Side-chain edits in a nanobody designed against methylated-DNA--protein-cysteine methyltransferase

The target is methylated-DNA--protein-cysteine methyltransferase, or possibly one domain of it. Its site consists mostly of helices, with an adjoining loop, and presents basic side chains, serines and hydrophobic residues.

Target sequence: MTNFTEQVLGIIKSIPYGTVMTYGQISTYAGNPRGARQVSRILSSMSKKYGLPWHRVINSKGGISLSGEPGFIQGDLLSSEGVQVENKRINLKDYQHFLD

Starting nanobody (VHH) sequence: QVQLVESGGGLVQAGGSLRLSCAASGLTVDDYDMAWFRRAPGKEREFVAAIINLFDYTYYADSVKGRFTISRDHAKNTVSLQMNSLRPEDTAVYYCAAGLDFFFGSIAEPDSYDYWGQGTRVTVSA

The two are predicted to dock like this:
């Protein structure tokens, strides 16, 4: 496991209940500002193995990018935590978590 | 070195069935989003079906829904495509693919897949 991957996993695990972070935000904190796609690939390969709160990670426009039922599942999980979800969108000003 | 090898193609009459298999080495099929694409003569590759690592959730092109079933076998490290009620328009070379771009949202785009097999030909006669 690379150092970047270890940092990404740690950051994702730290996202508080009822908040979100973006792919680019996570990659930047992990030391690679251009690594948003790699964060999404880590979520794809490791969320099940490590029980990650994958539903708390969204795109830079505040959007759920997953299609079909997995997208509805993500929205439902966020809503269950008190996050307002409208048309697969979350208001980042209200819900985005920042480290510091 | 990752390798995907398709098998099970052949000639079949319309209304018949075929089962395609994709054997993987150098990756574990359970760790990847796995898909089948096809290319008819003179056409571009088109999406057929996918099975997603995180959920075992399946996606199908509208043209094959209800007729085709994608599945994976952990013990054999394979992905299969059961094709029922075959039609002449299903004639194509079928390709197995593996990727990790599910959260990027483009399960049906060939560019979302990192590894490809060589393909197996399916011919459906009238």
């Amino acid at each position: 496991m690379t150092n970047f991957t270890e940092q990404v996993l740690g950051i994702i695990k730290s996202i508080p209940y009822g908040t979100v972070m973006t792919y680019g935000q996570i990659s930047t904190y992990a030391g690679n500002p251009r690594g948003a796609r790699q964060v999404s690939r880590i979520l794809s390969s490791m969320s099940k193995k490590y029980g990650l709160p994958w539903h708390r990670v969204i795109n830079s426009k505040g959007g759920i990018s997953l299609s079909g039922e997995p997208g509805f599942i993500q929205g439902d999980l966020l809503s269950s935590e008190g996050v307002q979800v409208e048309n697969k969108r979350i208001n980042l000003k209200d819900y985005q978590h920042f480290l510091d | 070195q990752v390798q995907l090898v398709e098998s099970g193609g052949g000639l079949v009459q319309a209304g018949g069935s075929l089962r395609l298999s994709c054997a993987a080495s150098g990756l574990t099929v359970d760790d990847y989003d796995m898909a089948w694409f096809r290319r008819a003569p003179g056409k571009e590759r088109e999406f057929v079906a996918a099975i997603i690592n995180l959920f075992d959730y399946t996606y199908y092109a509208d043209s094959v829904k209800g007729r085709f079933t994608i599945s994976r076998d952990h013990a054999k490290n394979t992905v299969s495509l059961q094709m029922n009620s075959l039609r002449p328009e299903d004639t194509a070379v079928y390709y197995c693919a593996a990727g990790l771009d599910f959260f990027f949202g483009s399960i049906a785009e060939p560019d979302s897949y990192d590894y490809w097999g060589q393909g197996t030909r399916v011919t459906v006669s009238a």

All structures and binding effects described here come from computation, not measurement. Numbering is sequential along each chain and follows no antibody scheme. Every edit is in the binder, and each mutant is compared with the template, the best design so far, which is initially the starting nanobody.

The first mutant carries I107P in CDR3, where the isoleucine has no steady contact with the target. Predicted binding is essentially unchanged, and the template stays. The proline only grazes target S67, while binder L54 loses its contact with target S47.

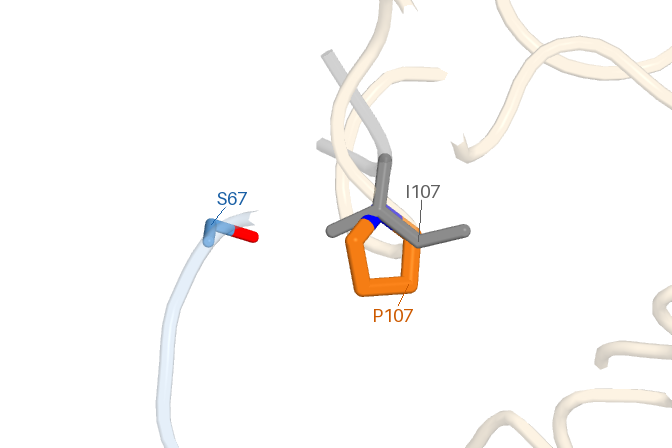
I107P is shown near target S67, with the old side chain gray, the new one orange and target residues blue. Each close-up shows one of several predicted models, with close polar atoms joined by dashes; the text counts only contacts that most of the models share.

L100K, F103L and F104V alter CDR3 together. L100 lies against target R41, S44 and S45, F103 against target Y23, S40, L43, S44, W54 and L66, and F104 against target R37 and S40. The mutant is a far poorer predicted binder and has no reliable bound pose. A lysine near target R41 and the loss of aromatic surface are both plausible causes.

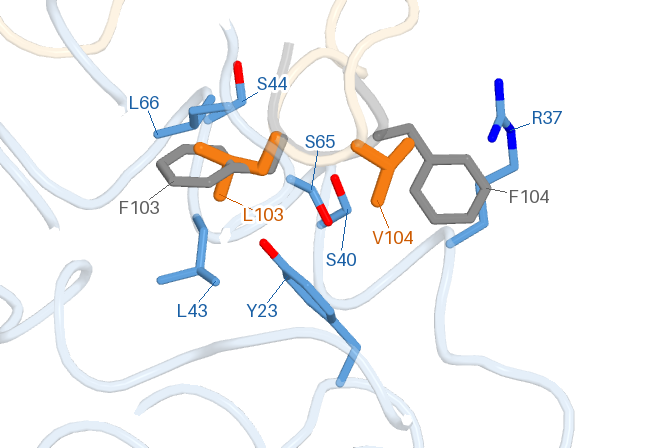
F103L and F104V are shown with target Y23, R37, S40, L43, S44 and L66.

The next mutant combines L54F and Y57I in CDR2 with L100N. In the template, L54 touches target S47, K48 and W54, Y57 rests on target E69 and P70, and L100 covers the helix around target S44. These edits are expected to hurt badly. The model cannot place the mutant with confidence, so contacts do not identify a cause.

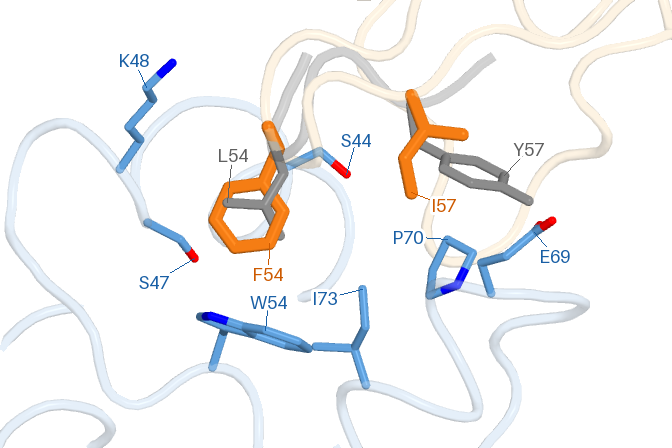
L54F and Y57I are shown with target S47, K48, W54, E69 and P70.

Y57W enlarges the ring lying on target E69 and P70, while D114Q neutralizes a CDR3 aspartate that forms a salt bridge with target R41. The pair is predicted to diminish binding. The tryptophan additionally reaches target I73, but the glutamine only brushes target R37 and R41. The lost charge pairing may outweigh the added packing.

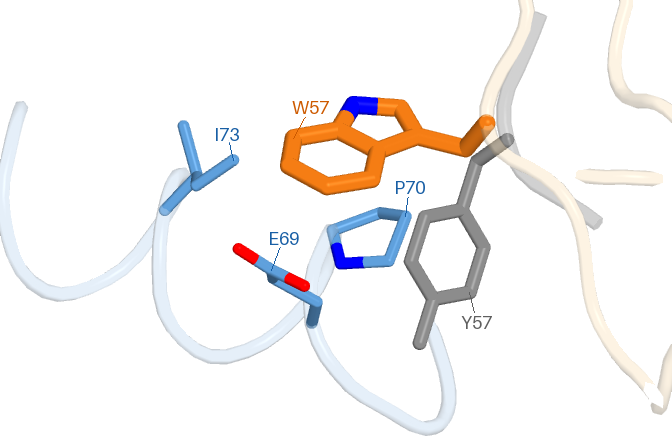
Y57W is shown with target E69, P70 and I73.

D56N in CDR2 and I107P and S112T in CDR3 all replace residues without steady target contacts. Together they are expected to enhance affinity, and this mutant becomes the template. The new residues scarcely touch the target, but binder F55 gains packing against target L66, and binder D101 against target R41. The effect is probably indirect. Since I107P alone is neutral, the other edits or the combination presumably matter.

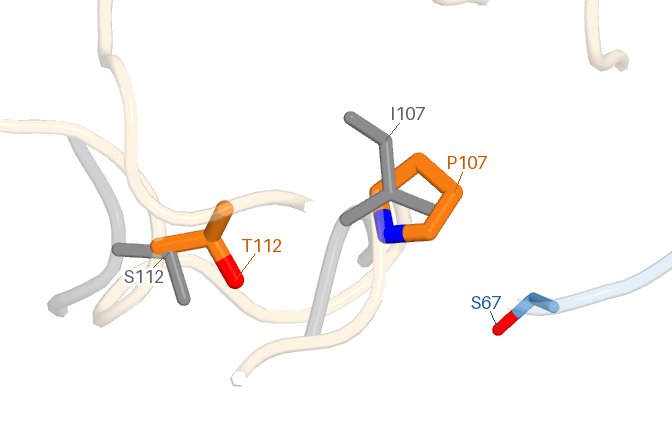
I107P and S112T are shown with target S67.

F55L changes a CDR2 phenylalanine that sits against target W54, L66 and P70. The edit is computed to be favorable and is carried forward. Leucine keeps target W54 and P70 and trades target L66 for I73. Binder I52 now meets target P70, while binder L54 leaves target S47. A smaller, branched side chain may fit this hydrophobic patch better than a flat ring.

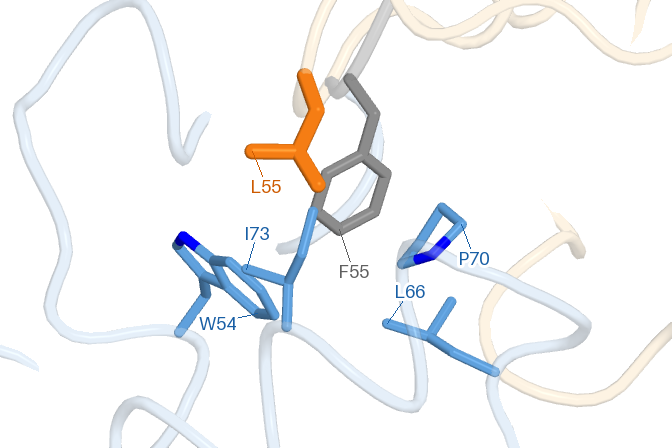
F55L is shown with target W54, L66, P70 and I73.

L100Y replaces the leucine that contacts target R41, S44 and S45 and hydrogen bonds through its backbone to target S44. It is expected to reduce affinity sharply. Tyrosine retains only target R41, and neighboring binder D101 loses its salt bridge to that arginine, though it gains packing against target R37. The ring apparently cannot lie along the helix as leucine does.

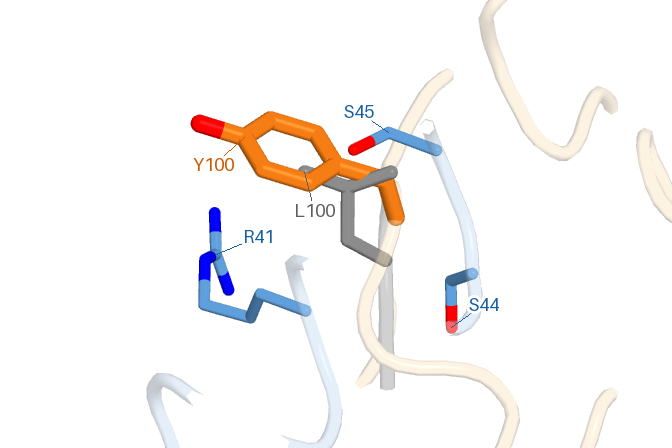
L100Y is shown with target R41, S44 and S45.

I52A shortens the CDR2 residue touching target P70, and F104T removes a ring that now lies against target Y23, A36, R37 and S40. This mutant is a better predicted binder and takes over as the template. The alanine has no steady contact, the threonine touches target Y23, and binder P107 settles against target S67. Less bulk may let the loops seat better, although neither edit is tested alone.

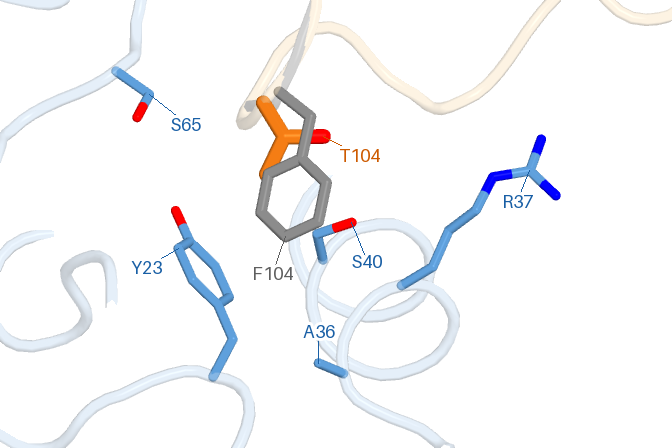
F104T is shown with target Y23, A36, R37, S40 and S65.

L55F restores phenylalanine where leucine contacts target W54, P70 and I73. The reversal is computed to be strongly unfavorable. The ring touches the same residues, but binder Y59 loses target P70, and binder framework residue R72 moves away from the like-charged target K48. These shifts suggest that the larger side chain displaces the binder, consistent with the earlier preference for leucine.

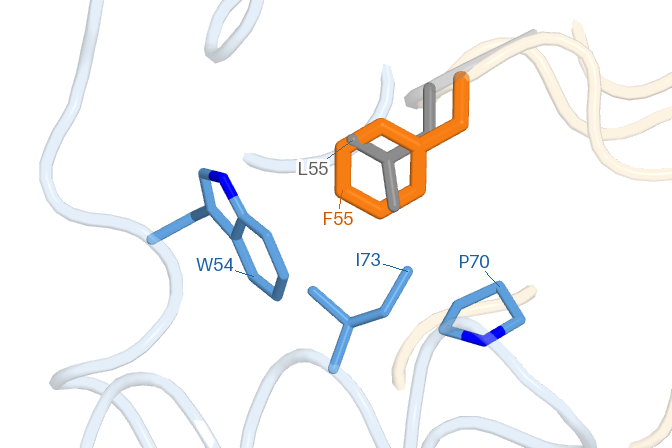
L55F is shown with target W54, P70 and I73.

L100W, D101Q and G105H fall in CDR3. The leucine covers target R41, S44 and S45, the aspartate forms salt bridges with target R37 and R41, and the glycine grazes target S67. The set is predicted to diminish binding greatly. Tryptophan keeps the packing without the backbone hydrogen bond, glutamine merely brushes target S44, and histidine has no steady contact. The lost polar interactions probably contribute.

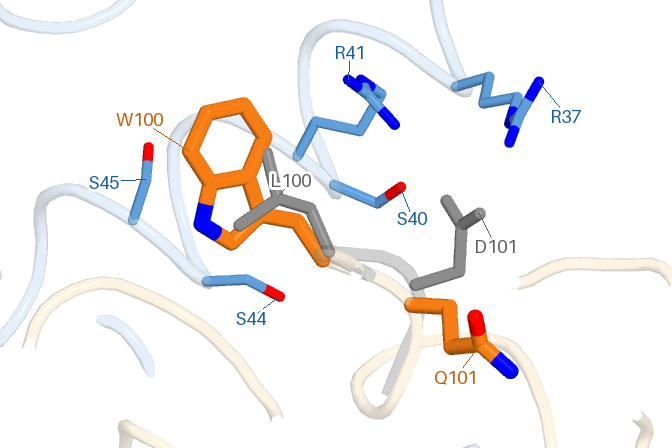
L100W and D101Q are shown with target R37, S40, R41, S44 and S45.

D33S changes a CDR1 residue in marginal contact with target S44, and T104S removes a methyl group from the residue touching target Y23. Together they are expected to hurt severely, and no dependable pose emerges. The sparse original contacts do not explain so large an effect, which might instead reflect altered loop shape.

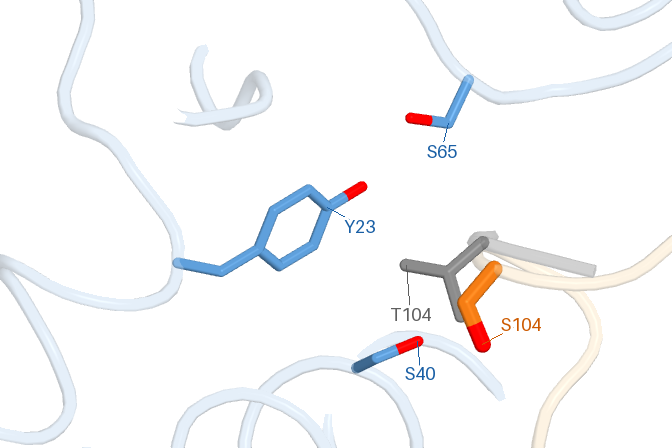
T104S is shown with target Y23, S40 and S65.

N56G removes a side chain that only skims target K48. The mutant is a poorer predicted binder. Glycine makes no steady contact, and its flexibility may loosen the CDR2 loop that presents binder L55 and Y57.

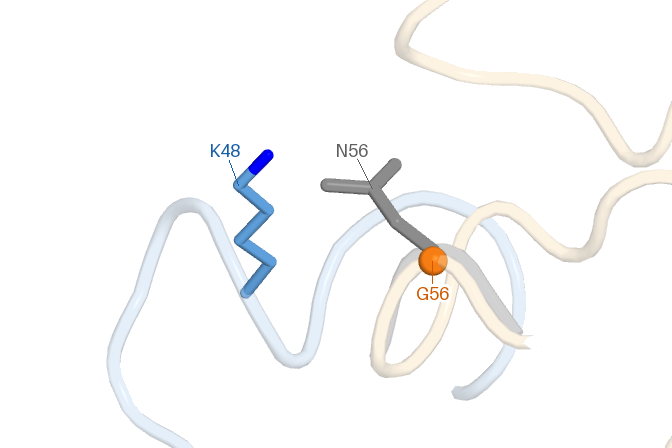
N56G is shown with target K48.

L54Y, N56W and D114Y each introduce an aromatic ring. The binder's L54 touches target W54, its N56 skims target K48, and its D114 now pairs with target R37 and R41. The combination is computed to be highly unfavorable, with no trustworthy placement on the target. Crowding in CDR2 and loss of the acidic group could each contribute.

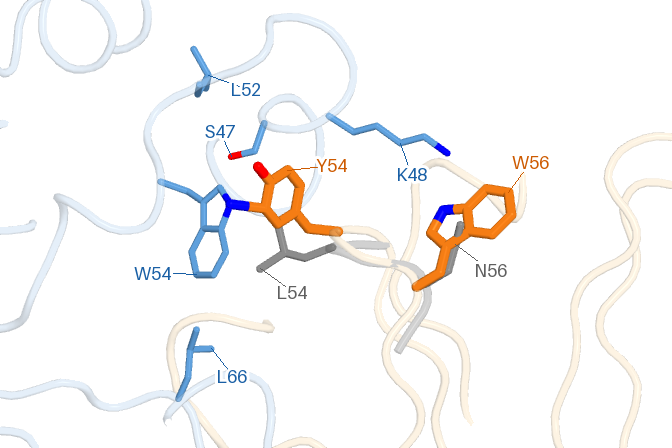
L54Y and N56W are shown with target S47, K48, L52, W54 and L66.

Y57V, L100N and S106A replace the tyrosine on target E69 and P70, the leucine on target R41, S44 and S45, and a CDR3 serine grazing target S67. They are expected to reduce affinity substantially. Valine keeps only target P70, and alanine has no steady contact. The asparagine hydrogen bonds to target R41, and binder T104 to target S40. However, binder D101 loses its salt bridge to target R41, and binder Y59 and P107 stop packing against target S67. The new hydrogen bonds seem insufficient compensation.

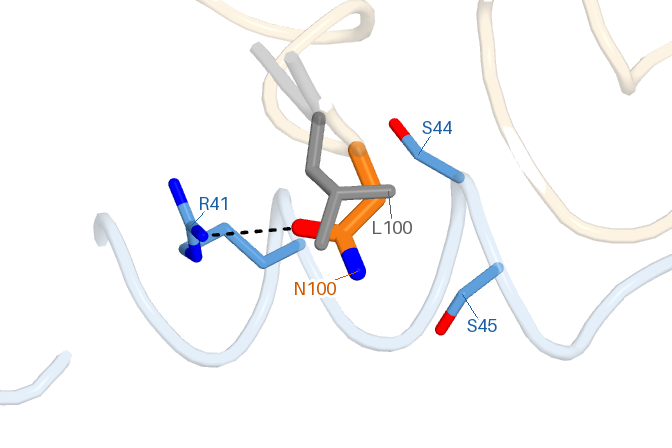
L100N is shown with target R41, S44 and S45.

T104Y and G105L enlarge adjacent residues that touch target Y23 and graze target S67, respectively. The pair is expected to hurt. The tyrosine lies against target R37 and S40, and the leucine brushes target R37. Binder F103 gains target S40, but binder D114 loses its salt bridge to target R37, suggesting that bulk here interferes with charge pairing.

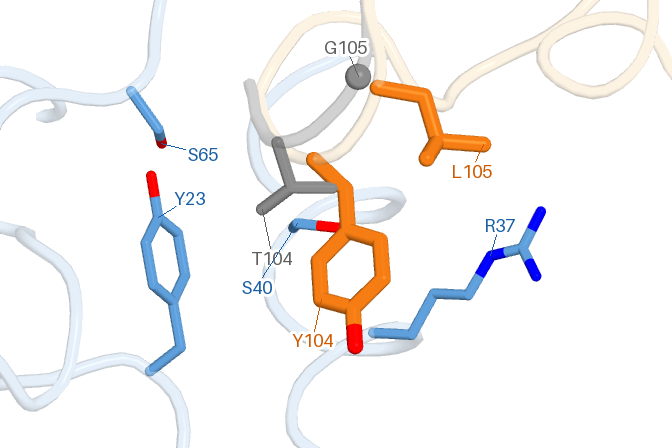
T104Y and G105L are shown with target Y23, R37, S40 and S65.

Y59F removes the hydroxyl from a CDR2 tyrosine that hydrogen bonds to the backbone of target S67 and rests against target S67 and P70. It is predicted to diminish binding. Phenylalanine retains only target P70, so the hydroxyl probably anchors the ring to the target loop.

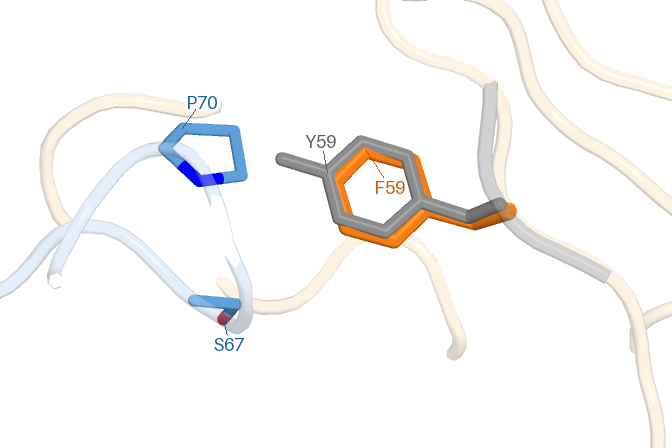
Y59F is shown with target S67 and P70.

L55F is next paired with F102L in CDR3. The template's L55 contacts target W54, P70 and I73, while its F102 lightly touches target S44 and L66. The mutant is a much poorer predicted binder. The new phenylalanine keeps only target W54, and the new leucine grazes target L66. Although binder D33 gains a hydrogen bond to target S44, binder L100 loses its own, and binder D31 loses its salt bridge with target K49. L55F is strongly unfavorable alone, leaving the role of F102L unclear.

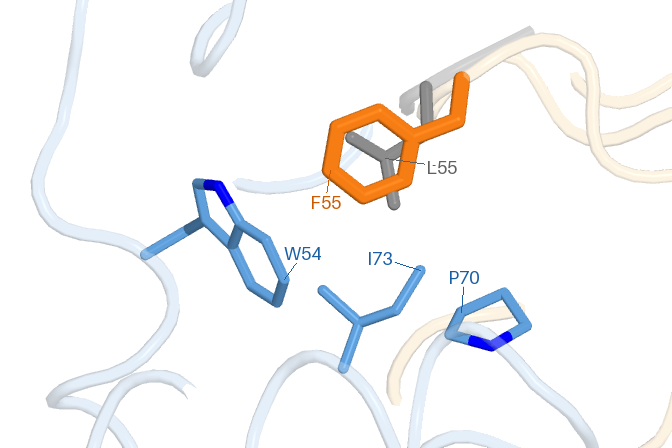
L55F is shown with target W54, P70 and I73.

N53T, Y57R and F103H span CDR2 and CDR3. N53 hydrogen bonds to the backbone of target S44 and S45, Y57 rests on target E69 and P70, and F103 contacts target Y23, L43, S44, W54 and L66. The edits are expected to reduce affinity greatly, and the bound pose is uncertain. A polar histidine in a largely hydrophobic pocket is one possible cause, and disrupted hydrogen bonding is another.

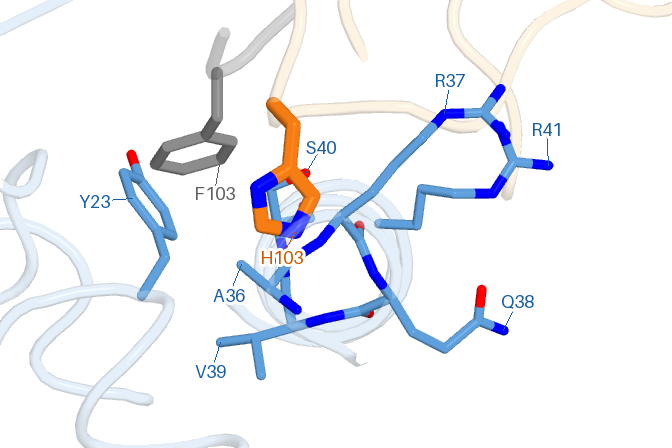
F103H, with the mutant laid onto the template's pose, is shown with target Y23 and A36 through R41.

The best design overall is the template established by I52A and F104T, which also carries F55L, D56N, I107P and S112T. It is a far better predicted binder than the starting nanobody, and its interface is modelled with confidence.

Final sequence: QVQLVESGGGLVQAGGSLRLSCAASGLTVDDYDMAWFRRAPGKEREFVAAIANLLNYTYYADSVKGRFTISRDHAKNTVSLQMNSLRPEDTAVYYCAAGLDFFTGSPAEPDTYDYWGQGTRVTVSA

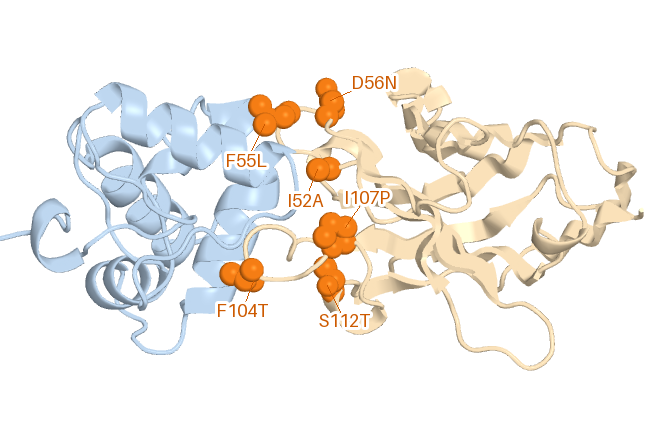
The final complex is shown with the target pale blue, the binder pale orange and side chains that differ from the start as orange spheres.

The predictions favor a binder with closely fitted hydrophobic side chains flanked by acidic ones. In CDR3, F103 occupies the pocket bordered by target Y23, L43, W54 and L66, and L100 lies along target R41, S44 and S45. Every mutant replacing either fares much worse, although F103 is never changed alone. In CDR2, leucine is preferred to phenylalanine at position 55, against target W54, P70 and I73, with binder L54 and Y57 packing alongside.

Around these residues, the favored design pairs binder D101 and D114 with target R37 and R41, and binder D31 with target K49. Binder N53 and the hydroxyl of binder Y59 hydrogen bond to the target backbone. Alanine at binder position 52 and threonine at 104 are favored as a pair. The predictions argue against aromatic rings at binder positions 55 and 100, glycine at 56 and loss of the hydroxyl at 59. Less certainly, because those edits come in groups, they also disfavor added bulk at binder positions 104 and 105 and neutralizing the aspartates that face the target's arginines.